A binder for this site has to solve two chemical problems at once: covering the greasy side chains on a set of short helices, and satisfying the acidic groups and exposed backbone around them. The target was an ankyrin repeat domain-containing protein from the spotted fever group, possibly a single domain of it, and the binder was an antibody Fv. All structures and binding effects here were computed and would need experiments to confirm them.

Target sequence: MTVFHTALTAQHFDIAAFLIENGADPNYVTGDNMTYLEICTFLYLNIAMVTKLFAYGANPDILDPDGQMVRQGSNL

Starting antibody: VH: EVQLVESGGGLVQPGGSLRLSCAASGYTYRHYSMNWVRQAPGKGLEWVGDIHPALGFINYNQNFKDRFTISRDKSKNTAYLQMNSLRAEDTAVYYCARFTHNIVINLFRAYWGQGTLVTVSS VL: DIQMTQSPSSLSASVGDRVTITCRASESISEEDHNFLNWFQQKPGKAPKLLIYSASNLESGVPSRFSGSGSGTDFTLTISSLQPEDFATYYCHQNYNGLYAFGQGTKVEIK

Co-folded model of the target and the binder:
């Protein structure tokens, strides 16, 4: 359990941004097999935090790993 | 094609309890929320809360948090709304709605069921 | 909590009229270039239907006479030439930070 994980789940985004800037792993996988990019993209809808995660190397492929969003079109 | 069907509505006495179900069918993208929205007769839409099945998070409108519980059946594509301590003011059509968000690509989609009527009356 | 206030609460209009509905948020629901404001249409006895998302993007299949604009706290839905099928109630909806609220609705009636 990282300090970054705690900050993000408590929605302390200023602290989370600071930690990612100072070496926290943007690709960390939680015990529930989720990434911070997924949580910020689909749950929090926090574009600033998503931008920060990308800038520090978060892998965008996890957001649509099988191309389902592209293939499903109108069924999304 | 995505379809949402609410069930479990009906007549209930004040102080009673009722569980609503929302069954989804059709192809479903992994990241969506299943929302409960109610509408009292002649009134506007009121968001009750949602569940994000892939992420496991549940959010509530604070006005309902002490009496209503949202849950899901992991073995089915079904969400539930458990309503306790019902009052006359809870009389409404209850909709379930699937919202799909992706802030990275600026995506928002909404599918709604047809609603189920809950009447709270002696 | 962010409150959403629509204006007017109701209006009467004729086919062909330009109709404008406003929605005001109690605090900004914009971040970067993104506006967390959506518009729904609801006809009597029916479920709501998404018209516009992110303030200005038309949902697939929605006629081009519908348009949306605004940012920050002030948003507008415009119907450029009202058609018989547009008599309905319109709701704004905010999804800022994943917590949702609807405006109280604007009923558009035939004159």
């Amino acid at each position: 359990m990282t300090v970054f994980h705690t900050a993000l789940t408590a929605q302390h985004f200023d602290i989370a941004a600071f930690l990612i800037e100072n070496g926290a792993d943007p690709n960390y996988v939680t015990g529930d097999n989720m990434t911070y990019l997924e949580i910020c993209t689909f749950l929090y809808l926090n574009i600033a935090m998503v931008t920060k995660l990308f800038a520090y190397g978060a892998n965008p492929d996890i957001l649509d790993p099988d191309g389902q969003m592209v293939r499903q079109g109108s069924n999304l | 094609e995505v379809q949402l069907v609410e069930s479990g509505g009906g007549l209930v006495q004040p102080g009673g309890s009722l569980r609503l179900s929302c069954a989804a069918s059709g192809y479903t993208y992994r990241h969506y929320s299943m929302n409960w929205v109610r509408q009292a007769p002649g009134k506007g839409l009121e968001w009750v809360g949602d569940i994000h099945p892939a992420l496991g998070f549940i959010n509530y409108n604070q006005n309902f948090k002490d009496r209503f519980t949202i849950s899901r059946d992991k073995s089915k594509n079904t969400a539930y709304l458990q309503m306790n301590s019902l009052r006359a003011e809870d009389t409404a059509v209850y909709y379930c709605a699937r919202f799909t968000h992706n802030i990275v690509i600026n995506l928002f989609r909404a599918y709604w069921g047809q609603g189920t009527l809950v009447t709270v009356s002696s | 909590d962010i409150q959403m206030t629509q204006s007017p609460s109701s209006l009467s209009a004729s086919v062909g009229d330009r109709v404008t509905i406003t929605c005001r948020a109690s605090e900004s629901i914009s971040e970067e270039d993104h506006n967390f404001l959506n518009w729904f249409q609801q006809k009597p006895g029916k479920a709501p239907k998404l018209l516009i998302y992110s303030a200005s993007n038309l949902e697939s299949g929605v006629p081009s006479r519908f348009s949306g604009s605004g940012s920050g706290t002030d948003f507008t839905l415009t119907i450029s030439s009202l058609q018989p099928e547009d008599f309905a109630t319109y709701y704004c909806h905010q999804n800022y930070n994943g917590l949702y609220a609807f405006g109280q609705g604007t009923k558009v009636e035939i004159k």

Numbering is sequential along each chain. Antibody residues are marked heavy or light, and unmarked residues belong to the target. Each mutant was compared with the baseline, the best design up to that point.

## Mutant 1: heavy 27 and 102

Heavy Tyr27Phe + Asn102Leu replaced a tyrosine that hydrogen-bonded to Gln68 and an asparagine lying against Phe42 and Met69. The mutant was a poorer predicted binder and was dropped. The antibody docked differently, with the phenylalanine on Leu63 and the leucine on Leu37 and Phe54, so neither replacement could be judged locally.

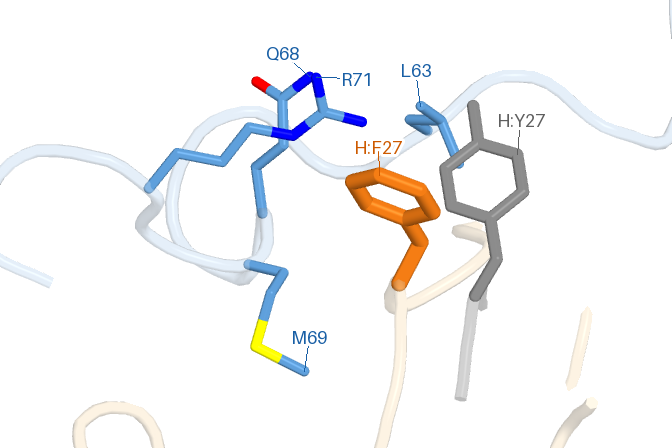
Heavy Tyr27Phe near Leu63, Gln68 and Met69, with the old binder overlaid on the new pose (old side chain gray, new orange, target blue). Each close-up shows one of several predicted models, with close polar atoms joined by dashes; some don't hold up in repeat predictions, and the text doesn't count them.

## Mutant 2: heavy 31 and 52, light 98

Next came heavy His31Arg + His52Phe + light Gly98Arg. Heavy His31 had hydrogen-bonded to Glu38 and touched Phe42, heavy His52 had rested on Leu43, and the glycine had only grazed the target. The combination was predicted to boost binding and became the baseline.

The antibody shifted, and heavy Arg31 formed a salt bridge with Asp64 and hydrogen bonds to the backbone of Gln68, Met69 and Gln72. Heavy Phe52 covered Met34, Phe42 and Leu43, while light Arg98 bonded to the Leu43 backbone. Any of these could have helped.

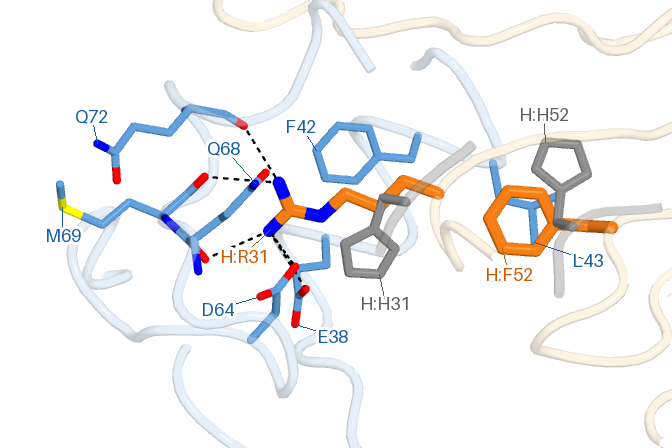
Heavy His31Arg + His52Phe with Glu38, Phe42, Leu43, Asp64 and Gln68.

## Mutant 3: light 31 and 34

Light Glu31Gln + His34Tyr changed two neighbors of Ile47. The result was a better predicted binder, and both were kept. Both still touched Ile47, and the glutamine added hydrogen bonds to the backbone of Leu45 and Ile47. An amide can donate to backbone carbonyls where a carboxylate cannot, though the tyrosine may have contributed too.

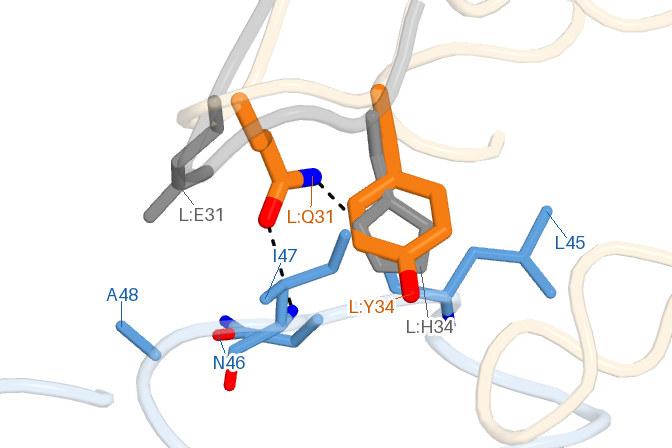
Light Glu31Gln + His34Tyr beside Leu45, Asn46 and Ile47.

## Mutant 4: heavy 53 and 107, light 100

In heavy Pro53Ile + Leu107Glu + light Tyr100Trp, only the leucine had a steady partner, Gly73. The set was predicted to be neutral and was not kept. The glutamate hydrogen-bonded to Ser74, while the other two remained out of contact. Bonds at an exposed edge may do little more than replace bonds to water.

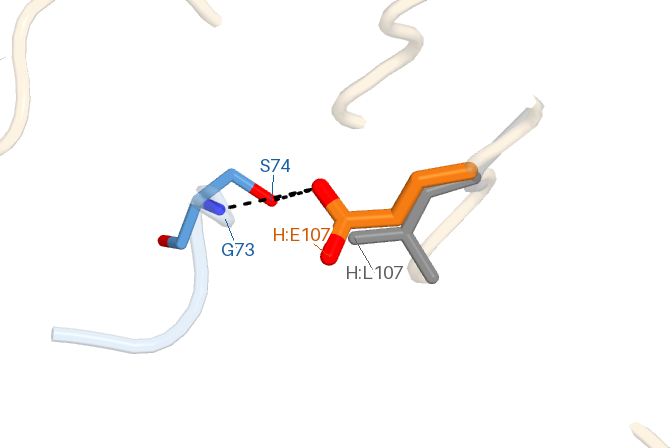
Heavy Leu107Glu beside Gly73 and Ser74.

## Mutant 5: heavy 31, light 98

Heavy Arg31Lys + light Arg98Pro removed the arginine that held Asp64 and nearby backbone, and the one touching Leu43. This was predicted to diminish binding, so the baseline stood. The lysine paired with Glu38 instead and made none of the backbone bonds, and the proline lost contact. Positive charge alone may not substitute for arginine's broad fan of hydrogen-bond donors, although either loss could have mattered.

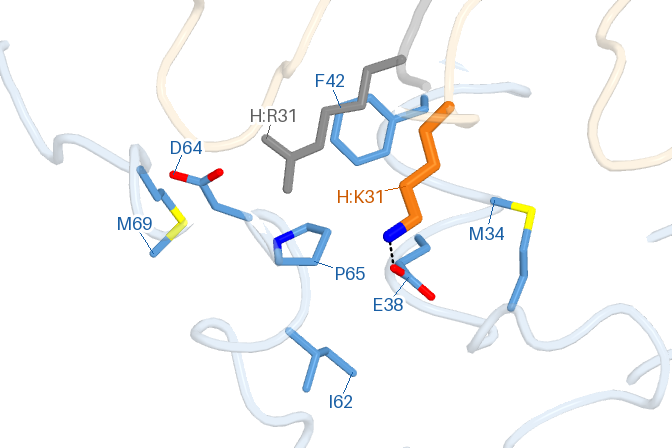
Heavy Arg31Lys among Glu38, Phe42, Asp64 and Met69.

## Mutant 6: heavy 27 and 103

Heavy Tyr27Arg + Ile103Asn replaced a tyrosine on Asp66 and Leu76 and an isoleucine nestled among Thr41, Leu45, Asn46, Ile47 and Val50. The pair was predicted to be strongly deleterious and was discarded. The arginine found no partner. The asparagine bonded to the Cys40 backbone but lost Asn46 and Val50, and burying an amide in this mostly greasy pocket was probably costly.

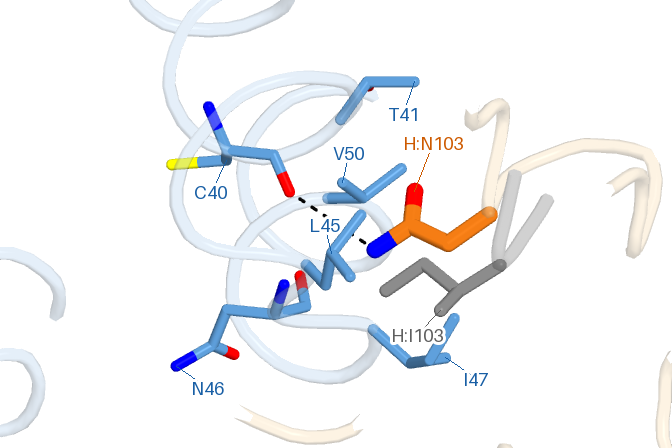
Heavy Ile103Asn among Cys40, Thr41, Leu45, Ile47 and Val50.

## Mutant 7: heavy 29, 52 and 105

Before heavy Tyr29Glu + Phe52Ile + Ile105Ala, the tyrosine touched Asp66, the phenylalanine spanned Met34, Phe42 and Leu43, and the isoleucine met Arg71 and Gly73. A poorer predicted binder resulted, and it was set aside. The glutamate made no steady contact, heavy Ile52 kept only Leu43, and the alanine met Met69. The antibody also moved, breaking the heavy Arg31 bridge to Asp64. Reduced hydrophobic cover and an acid near an acidic loop were both plausible causes.

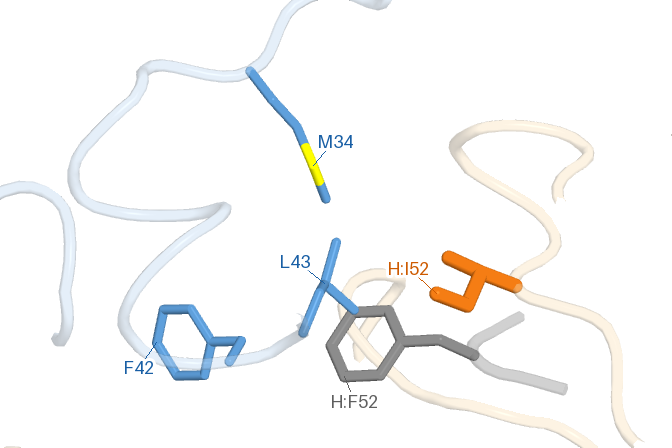
Heavy Phe52Ile with Met34, Phe42 and Leu43.

## Mutant 8: heavy 55, light 36

Heavy Leu55Thr + light Phe36Arg exchanged a leucine on Asp32, Met34 and Ile39 and a phenylalanine on Leu45. The change was predicted to be deleterious and went no further. The threonine retained only Asp32, and the arginine had no lasting contact. Both gave up hydrophobic partners, which likely explained the decline.

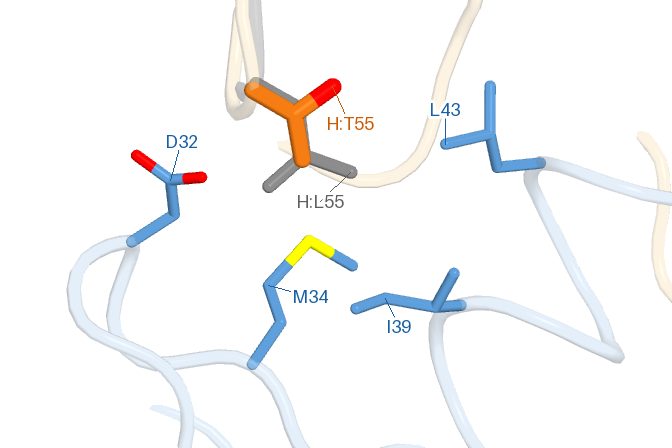
Heavy Leu55Thr near Asp32, Met34 and Ile39.

## Mutant 9: heavy 30 and 31

Heavy Arg30Lys + Arg31Ile altered adjacent arginines, the first touching Pro65 and bonded to the Asn33 backbone, the second engaging Asp64. The mutant was a poorer predicted binder and was dropped. The lysine kept the Asn33 bond and paired with Glu38, while the isoleucine lay against Met34, Glu38 and Phe42. The antibody shifted and heavy Phe52 left Met34 and Phe42. The new salt bridge apparently could not offset these losses and that of Asp64.

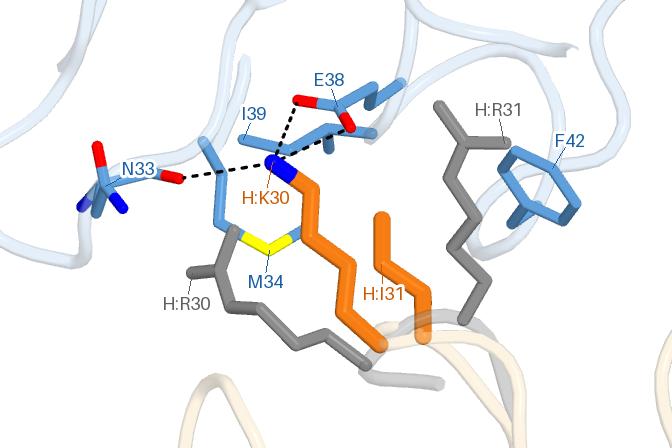
Heavy Arg30Lys + Arg31Ile near Asn33, Glu38 and Phe42, with the old binder overlaid on the new pose.

## Mutant 10: heavy 101 and 104, light 31

Heavy His101Ser + Val104Ile + light Gln31Glu involved a histidine on Leu45, a valine among Thr41, Phe54, Val70 and Arg71, and the backbone-bonded glutamine. Predicted binding was essentially unchanged, as was the baseline. The serine kept Leu45, the isoleucine additionally reached Val50, and the glutamate lost the backbone bonds. A gain and a loss may have cancelled, or each may have been small.

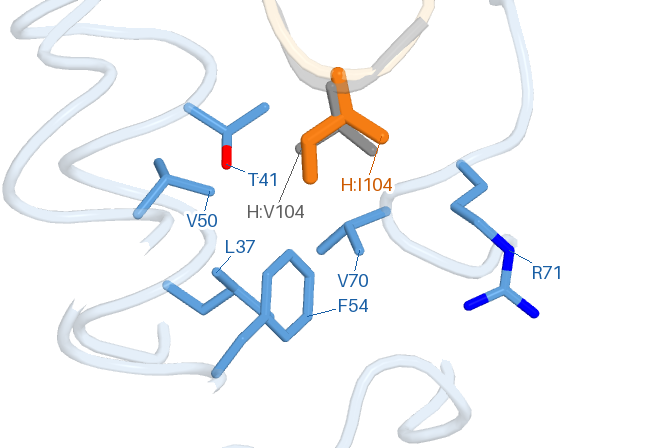
Heavy Val104Ile among Thr41, Val50, Phe54 and Val70.

## Mutant 11: heavy 27, 29 and 105

Heavy Tyr27Ser + Tyr29Arg + Ile105Leu replaced both tyrosines on Asp66 and the isoleucine beside Arg71 and Gly73. Together they were predicted to be neutral and were not adopted. The serine lost contact, the arginine reached Asn75, and the leucine touched Arg71 and Gln72. Neither aromatic ring appeared essential.

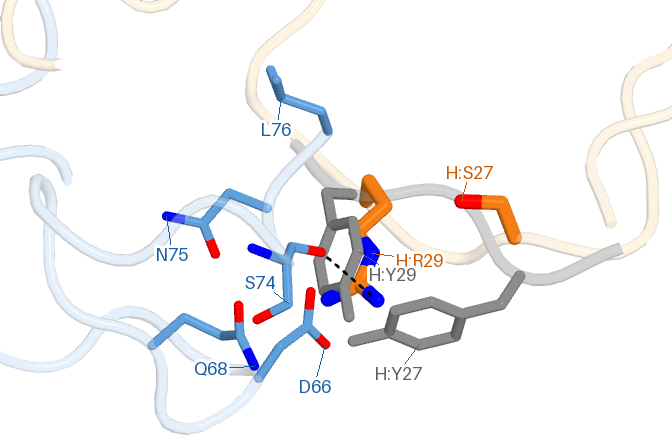
Heavy Tyr27Ser + Tyr29Arg near Asp66, Asn75 and Leu76.

## Mutant 12: heavy 31 and 104, light 31

Heavy Arg31His + Val104Ile + light Gln31Glu repeated two replacements from mutant 10, now with a change to the arginine on Asp64. This version was predicted to diminish binding and was discarded. The histidine bonded to Glu38 but reached neither Asp64 nor the loop backbone, while the other two behaved much as before. Since mutant 10 had been neutral, losing the arginine was the likeliest cause.

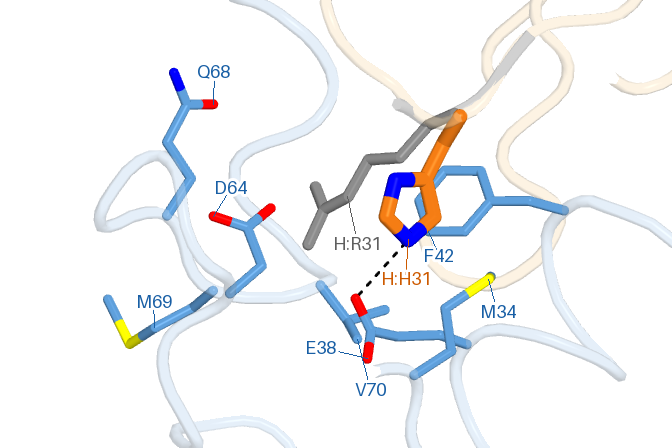
Heavy Arg31His with Glu38, Phe42, Asp64 and Gln68.

## Mutant 13: heavy 29, 104 and 107

Heavy Tyr29Arg + Val104Ile + Leu107Val changed the tyrosine on Asp66, the valine against Phe54 and the leucine on Gly73. The trio was predicted to be beneficial and became the baseline. The arginine lay along Gln68 and Asn75, the isoleucine gained Leu37 and Val50 while leaving Arg71, and the new valine lost contact. Fuller hydrophobic packing may have helped, but the first two replacements had each appeared in a neutral mutant, so none earned the credit alone.

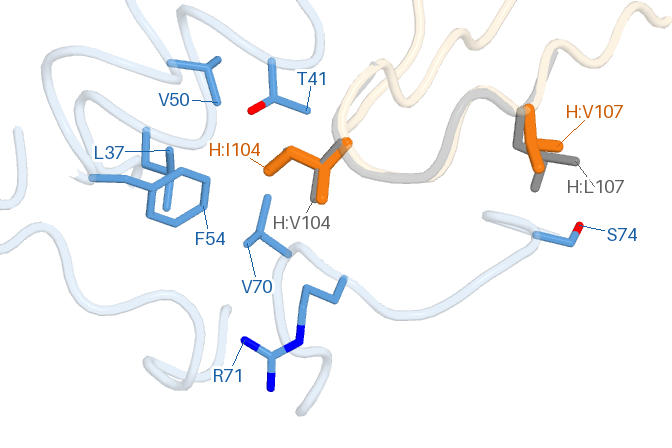
Heavy Val104Ile + Leu107Val with Leu37, Val50, Phe54 and Ser74.

## Mutant 14: heavy 52 and 103, light 34

Heavy Phe52Leu + Ile103Tyr + light Tyr34Met targeted the ring over Met34, Phe42 and Leu43, the isoleucine reaching Val50, and the tyrosine on Ile47. The mutant was a far poorer predicted binder and was dropped. As the antibody shifted, the leucine kept only Phe42, heavy Tyr103 lost Asn46 and Val50, and the methionine stayed on Ile47. A poorly fitting tyrosine and the missing phenylalanine ring probably both counted.

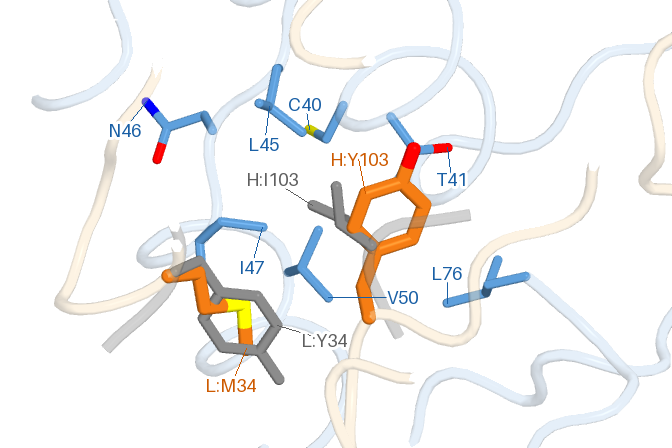
Heavy Ile103Tyr + light Tyr34Met near Leu45, Ile47 and Val50.

## Mutant 15: heavy 29, 31 and 105

Heavy Arg29Tyr + Arg31His + Ile105Val replaced the arginine along Gln68 and Asn75, the arginine now bridging Glu38 and Asp64, and the isoleucine on Arg71 and Gly73. These were predicted to diminish binding, and none was kept. The tyrosine hydrogen-bonded to Asp64, the histidine to Glu38, and the valine retained Arg71. Neutral hydrogen bonds to the acids seemingly could not replace the salt bridges and backbone bonds of heavy Arg31.

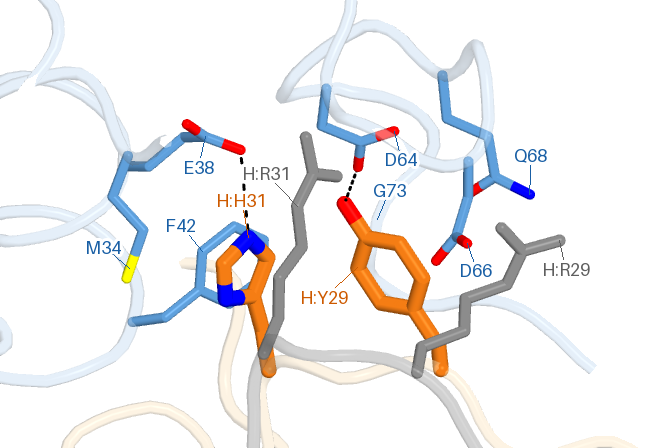
Heavy Arg29Tyr + Arg31His with Glu38, Asp64 and Gln68.

## Mutant 16: heavy 27, 57 and 103

In heavy Tyr27Arg + Phe57Tyr + Ile103Tyr, the old tyrosine had merely brushed Asp66 and Leu76, the phenylalanine had covered Leu43 and Tyr44, and the isoleucine had filled its pocket. The set was predicted to be strongly deleterious, leaving the baseline in place. The arginine was unpartnered, and heavy Tyr57 bonded to His5 and Thr9. Heavy Tyr103 kept most pocket contacts but lost Asn46. The contacts did not explain so large a drop, though mutant 14 also cast suspicion on this bulky ring.

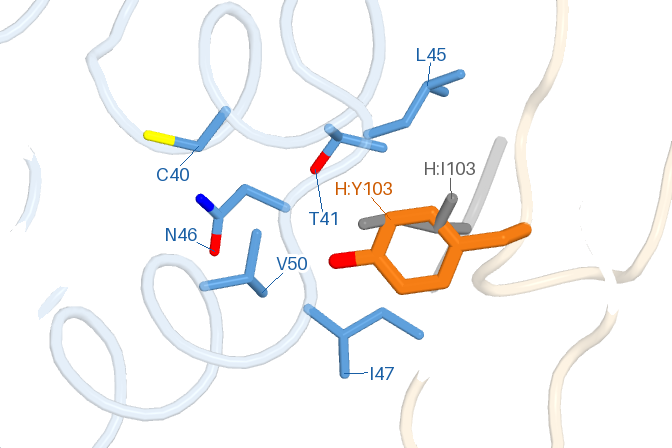
Heavy Ile103Tyr among Thr41, Leu45, Asn46, Ile47 and Val50.

## Mutant 17: heavy 104 and 105, light 31

Heavy Ile104Phe + Ile105Ser + light Gln31Tyr changed the isoleucine between Leu37 and Phe54, its neighbor on Arg71 and Gly73, and the backbone-bonded glutamine. A much poorer predicted binder emerged and was discarded. The phenylalanine traded Leu37 for Arg71, the serine only skimmed Ser74, and the tyrosine touched Ile47 and Ala48 without the hydrogen bonds. Crowding, lost packing and lost bonds may all have contributed.

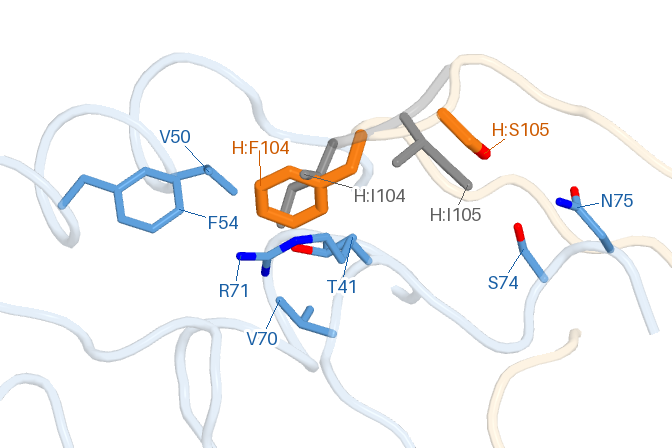
Heavy Ile104Phe + Ile105Ser near Val50, Phe54, Arg71 and Ser74.

## What the predictions favor

Mutant 13 was the best design overall, a far better predicted binder than the start, with a confidently modelled interface. It carried heavy Tyr29Arg + His31Arg + His52Phe + Val104Ile + Leu107Val and light Glu31Gln + His34Tyr + Gly98Arg.

Final antibody: VH: EVQLVESGGGLVQPGGSLRLSCAASGYTRRRYSMNWVRQAPGKGLEWVGDIFPALGFINYNQNFKDRFTISRDKSKNTAYLQMNSLRAEDTAVYYCARFTHNIIINVFRAYWGQGTLVTVSS VL: DIQMTQSPSSLSASVGDRVTITCRASESISQEDYNFLNWFQQKPGKAPKLLIYSASNLESGVPSRFSGSGSGTDFTLTISSLQPEDFATYYCHQNYNRLYAFGQGTKVEIK

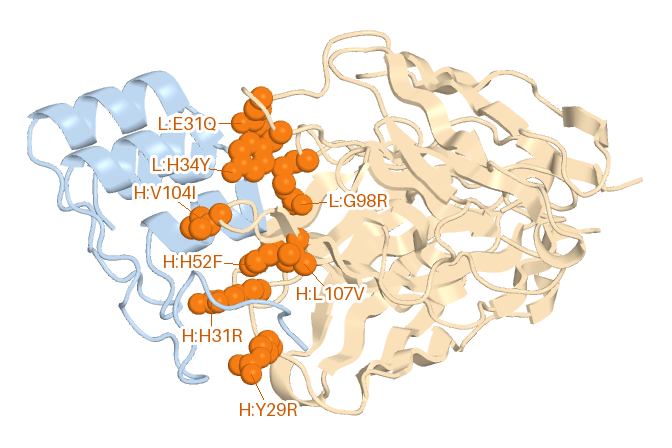
The final complex, with the target pale blue, the binder pale orange and side chains that differ from the start as orange spheres.

Because replacements always came in groups, the lessons rest on recurring patterns. The predictions favored branched aliphatic side chains at heavy 103 and 104, filling the hydrophobic surface from Leu37 through Leu45 and Ile47 to Val50 and Phe54. They favored arginine at heavy 31, able to reach Glu38, Asp64 and the loop backbone together. Phenylalanine at heavy 52 and leucine at heavy 55 covered the patch around Met34. More tentatively, the light chain suited a hydrogen-bond donor at 31 and aromatic rings at 34 and 36 beside Leu45 and Ile47.

Heavy 107 appeared tolerant, as did heavy 29 between tyrosine and arginine. The changes to avoid were asparagine or tyrosine at heavy 103, and probably phenylalanine at heavy 104, smaller side chains at heavy 52 and 55, and lysine, histidine or isoleucine in place of heavy Arg31.